Mutating a minibinder against integration host factor subunit alpha

The target, integration host factor subunit alpha from Alphaproteobacteria, has this sequence: MSDRTVTRADLAEAVFRKIGLSRTESAYLVESILEEICATIARGESVKISSFGSFLVRDKNERVGRNPKTGEEVPISPRRVTVFKPSNVMKERILAAHMARTEEGVLKAAE

The starting design is a 64-residue helical minibinder: SEEELRREIEALGEKYPGLPFGEFLKEMAKFLRRLRPSPKRIGEIGRMIMREYIRMQREAAEAQ

Folding the sequences together gives this model.
Amino acid sequence: MSDRTVTRADLAEAVFRKIGLSRTESAYLVESILEEICATIARGESVKISSFGSFLVRDKNERVGRNPKTGEEVPISPRRVTVFKPSNVMKERILAAHMARTEEGVLKAAE
Amino acid sequence: SEEELRREIEALGEKYPGLPFGEFLKEMAKFLRRLRPSPKRIGEIGRMIMREYIRMQREAAEAQ
């Protein structure tokens, strides 16, 4: 079983095969898409990709925290975090793929 | 041209609100093959495509 991380190069290969752009064109396209998503999030704006999910931006207010080593109260500065929320379509696809894999495994075990 | 590409992107969004990104990209690839841009130019166009897609998805959500 392949247990590997999908990389930017793997995405470019998929674009090459499914879209029909050259390998070099596909690499530039993938990079530019990812850069625009990053730039949008950096501006504090969310990114919604239909049937895939949303990258949400959350601003954390300044608050008082506690140093876990000393117990001393310290300020926690404001920060910006990114949260990915899968779409219902994506959740359904993940579940369906899991169930298909489970069914196949049961059939092979019965052999 | 850039203006023609921008118009086609807007037309696609108007025709199919909420279009999955893969289908959007396939339609845009048809125009890219006609334009025959350099690989570096593809990068510039890709950012414009993604920017317009993000904008259209936001506007579609607000129209609800």

The site combines a helical surface of the target, running from Ile19 to Thr40, with a strand and its flanking loops, from Glu45 to Ser51. The binder meets it with its second and third helices. All structures and effects described here come from computational modelling, and none has been tested in the laboratory. Each mutant is made from the current lead, initially the starting design, and compared with it.

The first mutant combines Leu25Glu and Ile54Thr, and predicted binding is greatly reduced. Binder Leu25, in helix 2, had grazed target Ile19 and Leu29, while Ile54, in helix 3, had packed against target Thr40 and Val47. The mutant yields no reliable complex. Both mutations put polar groups beside nonpolar surface, and either could be responsible.

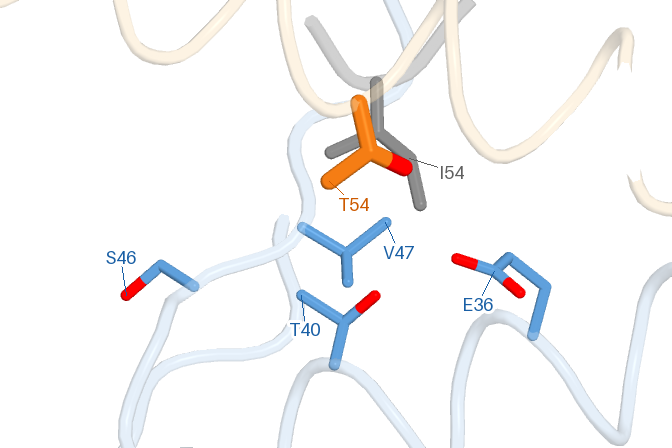
Ile54Thr near target Glu36, Thr40 and Val47, with the old side chain gray, the new one orange and target residues blue. Each close-up shows one of several predicted models, with close polar atoms joined by dashes; only those that persist from model to model count as bonds in the text.

Ala29Lys with Tyr53Trp also ranks far lower, with no dependable placement on the target. Binder Ala29 had lightly touched target Ile19. Tyr53 had rested on target Ile49 and hydrogen-bonded to the backbone of Ser50. Tryptophan is bulkier and lacks tyrosine's hydroxyl, and lysine brings length and charge to a small nonpolar position, so both are plausible culprits.

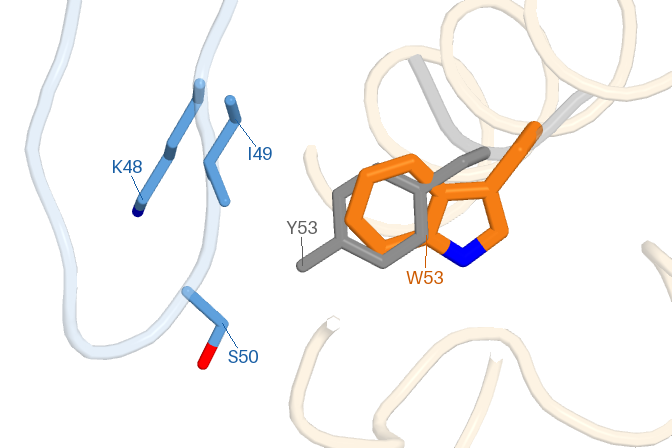
Tyr53Trp beside target Lys48, Ile49 and Ser50.

With Ile42Val, predicted affinity increases. In helix 3, the isoleucine had packed against target Glu25 and Leu29, and valine keeps only Glu25. However, binder Met28 now reaches target Leu29, and Pro39 reaches Glu25. Removing one carbon may let the neighbouring surfaces settle together. This mutant becomes the current lead.

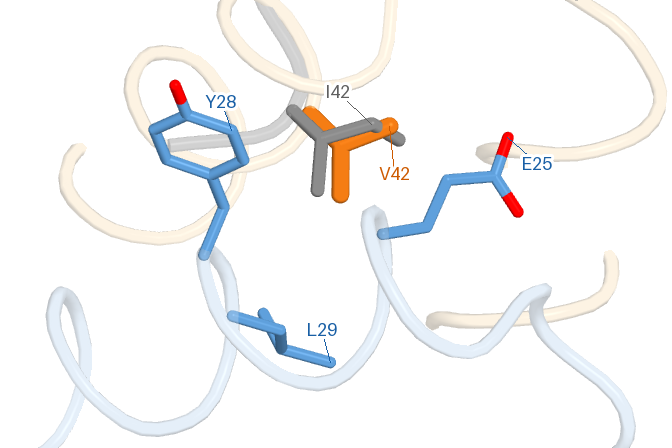
Ile42Val near target Glu25, Tyr28 and Leu29.

Val42Asn follows, and predicted affinity decreases sharply. Asparagine only brushes target Glu25 and Tyr28, while binder Pro39 loses Glu25 and Lys40 loses Tyr28. As asparagine is close to valine in size, its polarity or its poorer fit to a helix is the likelier problem. Valine stays.

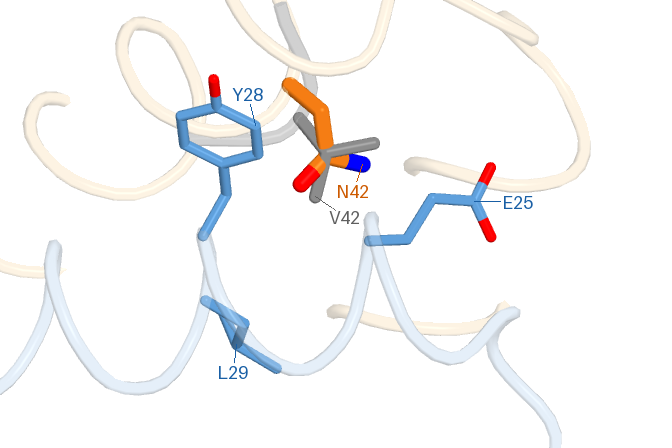
Val42Asn near target Glu25, Tyr28 and Leu29.

The mutant carrying Ala11Glu, Pro17Phe and Glu27Lys ranks higher. These positions, in helix 1, the following loop and helix 2, make no consistent target contact before or after. Nearby, binder Leu19 gains a backbone hydrogen bond to target Ser50. The effect is presumably indirect, perhaps through loop shape, and cannot be assigned to one mutation. All three are carried forward.

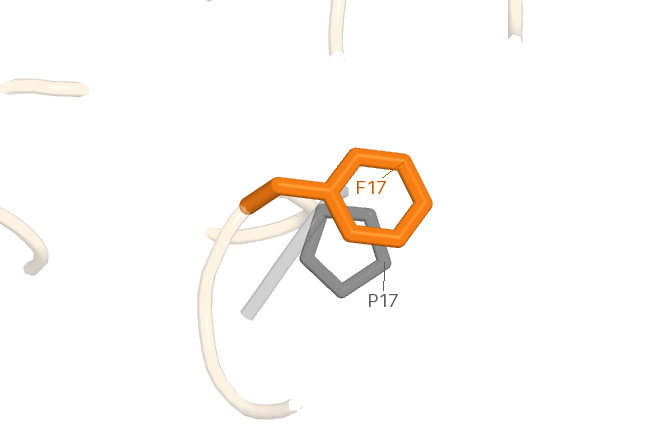
Pro17Phe, with no target residue close enough to be drawn.

Pro20Ser, Met28Trp and Arg58Asn together are far inferior by the score. At binder position 58, packing and a salt bridge with target Glu45 give way to a hydrogen bond to the Ser46 backbone. Trp28 only skims target Leu29, where methionine had packed. Ser20, like the proline, lightly touches target Ser50 and Ser51, but binder Leu19 and Phe21 lose their backbone hydrogen bonds to Ser50. A looser loop and the missing charge pair could both contribute.

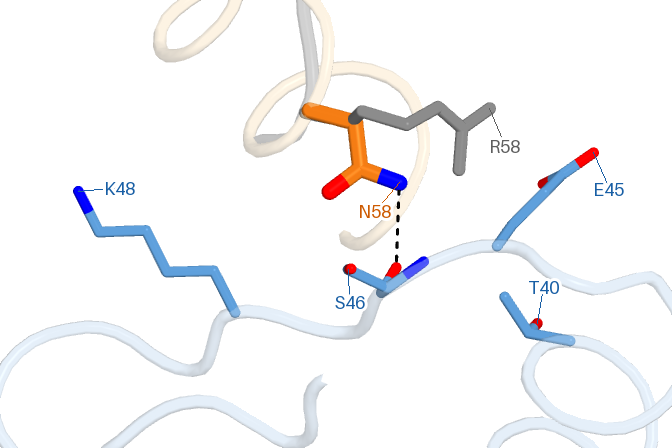
Arg58Asn near target Thr40, Glu45, Ser46 and Lys48.

For Gly13Val with Gly18Glu, predicted binding is improved. Binder position 13, in helix 1, stays away from the target. Loop position 18 goes from a glancing contact with target Ser50 to a backbone hydrogen bond, and binder Gln57 gains packing on target Lys48. Replacing glycines restricts the backbone, which may steady the loop, though neither mutation is tested alone. The pair joins the current lead.

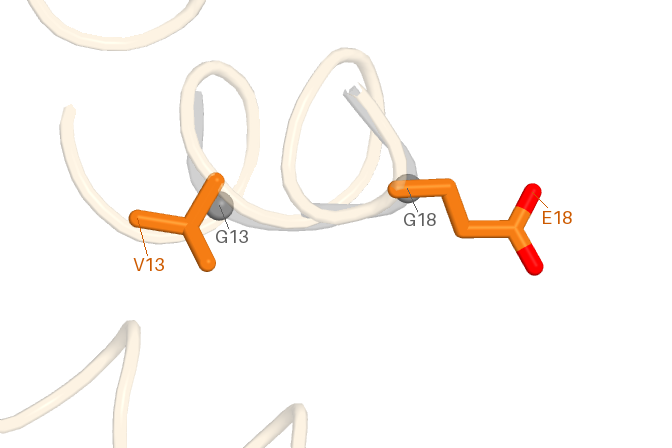
Gly18Glu and Gly13Val, with no target residue within drawing range.

Glu11Ala restores the original residue and leaves predicted binding unchanged. Neither side chain holds a target contact, which suggests that Glu11 contributed little to the earlier triple mutant. The current lead keeps it nonetheless.

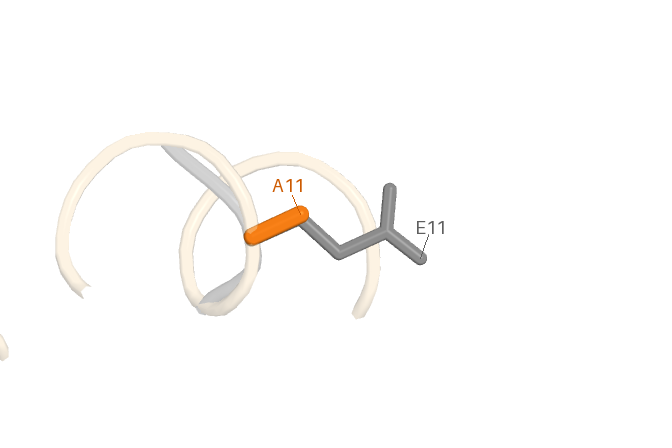
Glu11Ala, shown without target residues because none is near enough.

Pro37Val ranks about level with the current lead. Either residue, in the loop between helices 2 and 3, only grazes target Glu25. Binder Met28 and Leu32 gain packing on target Leu29, while Phe21 loses Ile33, so the shifts may cancel. Proline is retained.

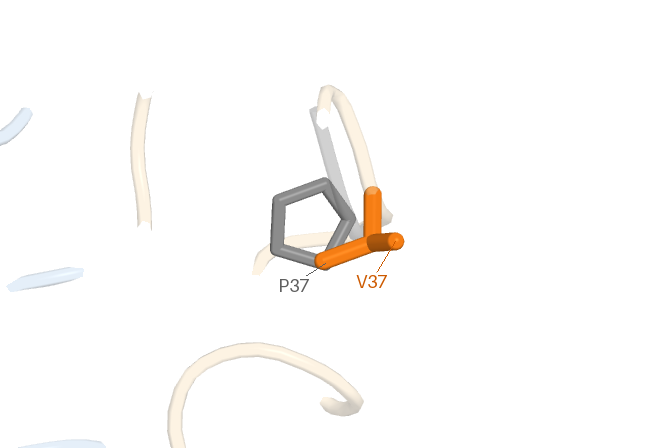
Pro37Val, with no target residue close enough to show.

When Arg6Gln, Pro37Val and Gln57Glu are combined, predicted affinity holds steady. Binder position 6 has no lasting target contact, and the shifts seen with Pro37Val alone recur. Glu57 keeps its packing on target Lys48 and adds a salt bridge. Exposed charge pairs often gain little because water already solvates both partners, which may apply here. The mutant is set aside.

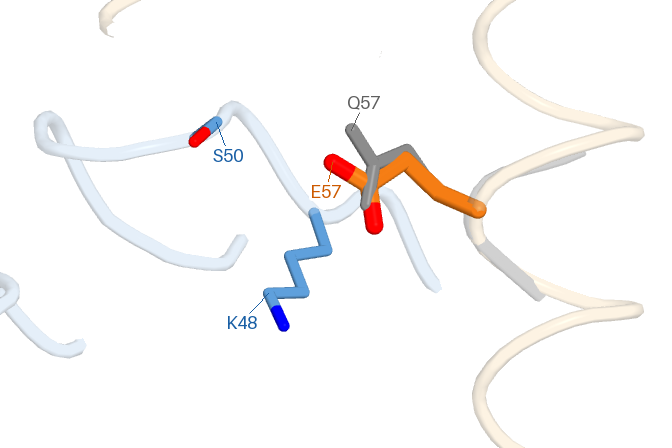
Gln57Glu beside target Lys48 and Ser50.

The binder mutation Ile49Thr ranks far lower. This helix 3 isoleucine had no consistent target contact, yet the mutant cannot be placed with confidence. The contacts do not explain this. One possibility is that threonine, smaller and more polar, weakens the binder's own fold.

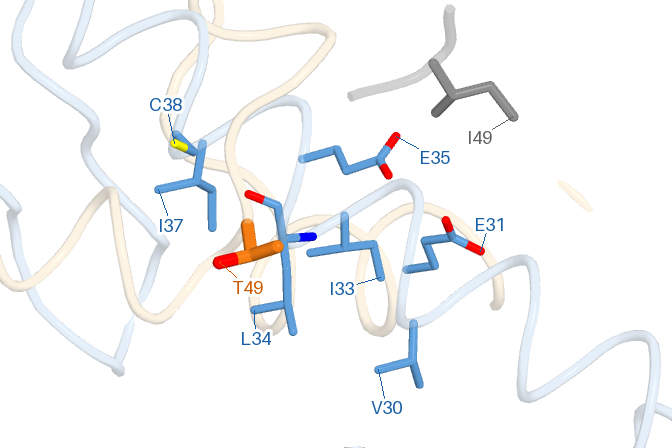
Binder Ile49Thr laid onto the earlier design's pose, with target residues including Val30, Ile33, Leu34 and Ile37.

Met56Arg, further along the same helix, makes no appreciable difference to predicted binding. Neither residue engages the target steadily, and the position seems to tolerate a charge. Methionine remains.

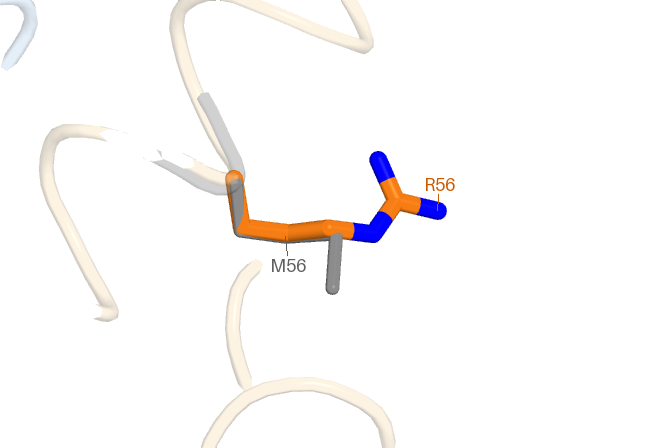
Met56Arg, with no target residue near enough to appear.

Glu18His with Gly43Ser leaves predicted affinity about the same. Binder His18 loses the backbone hydrogen bond to target Ser50, and Ser43 exchanges glycine's backbone bond to target Ser32 for packing on Tyr28. Binder Leu25 and Leu32 gain target Leu29 and Val42 gains Tyr28, while Pro39 loses Glu25 and Gln57 loses Lys48. The new packing may offset the losses, and neither mutation is kept.

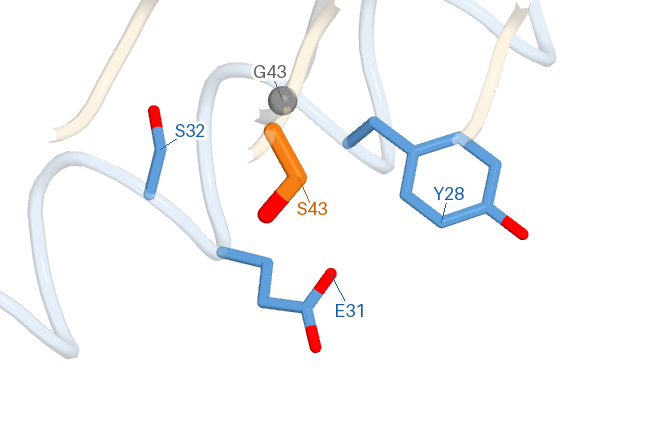
Gly43Ser near target Tyr28, Glu31 and Ser32.

Met28Trp with Arg51His is likewise on a par with the current lead, which stays in place. Binder Trp28 packs on target Leu29 and Ile33, where methionine had only a light touch on Leu29. His51 still packs on target Glu36, with a hydrogen bond replacing the salt bridge. Elsewhere, binder Leu32, Val42 and Met50 gain contacts while Pro39, Lys40 and Gly43 lose some. Tryptophan can evidently fit here, which hints that the earlier drop involved Pro20Ser or Arg58Asn.

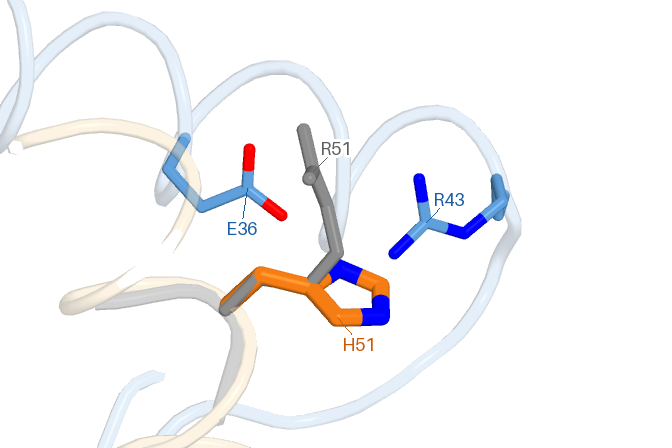
Arg51His near target Glu36 and Arg43.

Predicted binding is unchanged by Leu19Lys. Both residues make the loop's backbone hydrogen bond to target Ser50, consistent with a contact that needs no particular side chain. Leucine is kept.

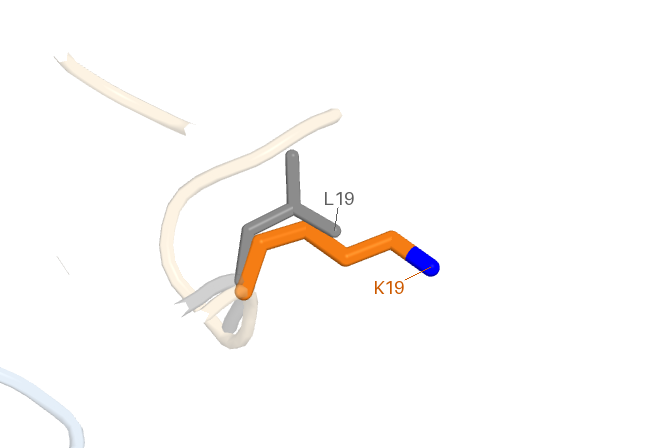
Leu19Lys, with no target residue close enough to be drawn.

Leu25Lys with Tyr53Leu is far inferior by the score and gives no reliable complex. Binder Leu25 had lain lightly against target Ile19, Leu29 and Ile33, an unwelcoming setting for a charge. Leu53 lacks both the ring that covered target Ile49 and the hydroxyl that could bond to Ser50. The two effects cannot be separated.

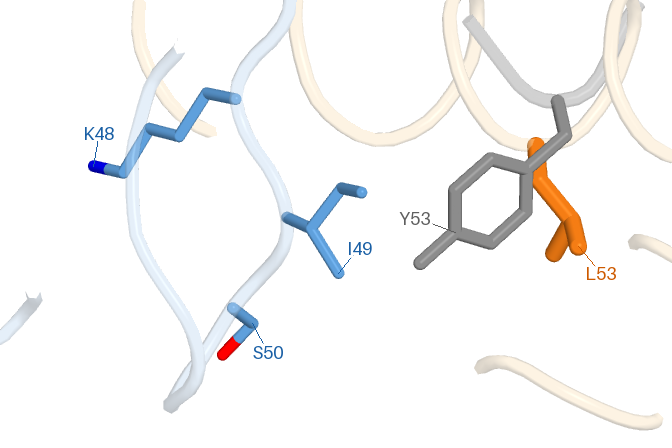
Tyr53Leu beside target Lys48, Ile49 and Ser50.

The best design overall carries Ala11Glu, Gly13Val, Pro17Phe, Gly18Glu, Glu27Lys and Ile42Val. It ranks far higher than the start and has a confidently predicted interface: SEEELRREIEELVEKYFELPFGEFLKKMAKFLRRLRPSPKRVGEIGRMIMREYIRMQREAAEAQ

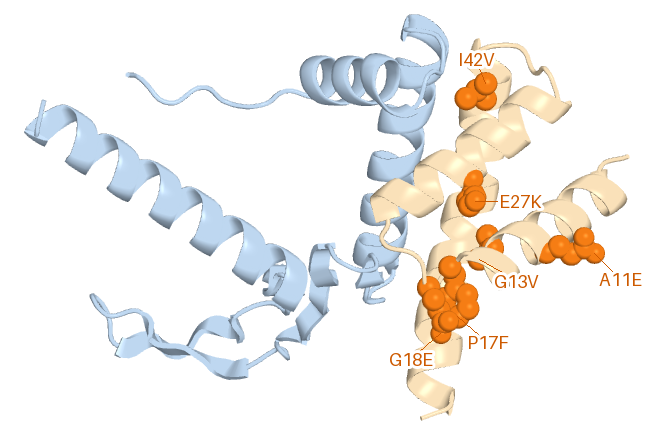
The final complex, with the target pale blue, the binder pale orange and side chains that differ from the start as orange spheres.

For this target, the predictions favor nonpolar cover over Ile33, Ile49 and Val47, supplied by binder Phe21, Met50, Tyr53 and Ile54. They also favor a small nonpolar residue at binder position 42, against target Glu25, where valine outranks both isoleucine and asparagine. Target Ser50 takes hydrogen bonds from Tyr53 and from the backbone of binder residues 18, 19 and 21, where loop shape seems to matter more than the side chains at 18 and 19. Binder Arg47 and Arg51 pair with target Glu36, and Arg58 with Glu45, although histidine appears acceptable at 51.

The clearest mutations to avoid are asparagine at binder position 42 and threonine at 49, even though the latter makes no steady target contact. Charges at 25 or 29, replacements for Tyr53, threonine at 54, serine at 20 and asparagine at 58 also deserve caution, though each was seen only alongside other mutations.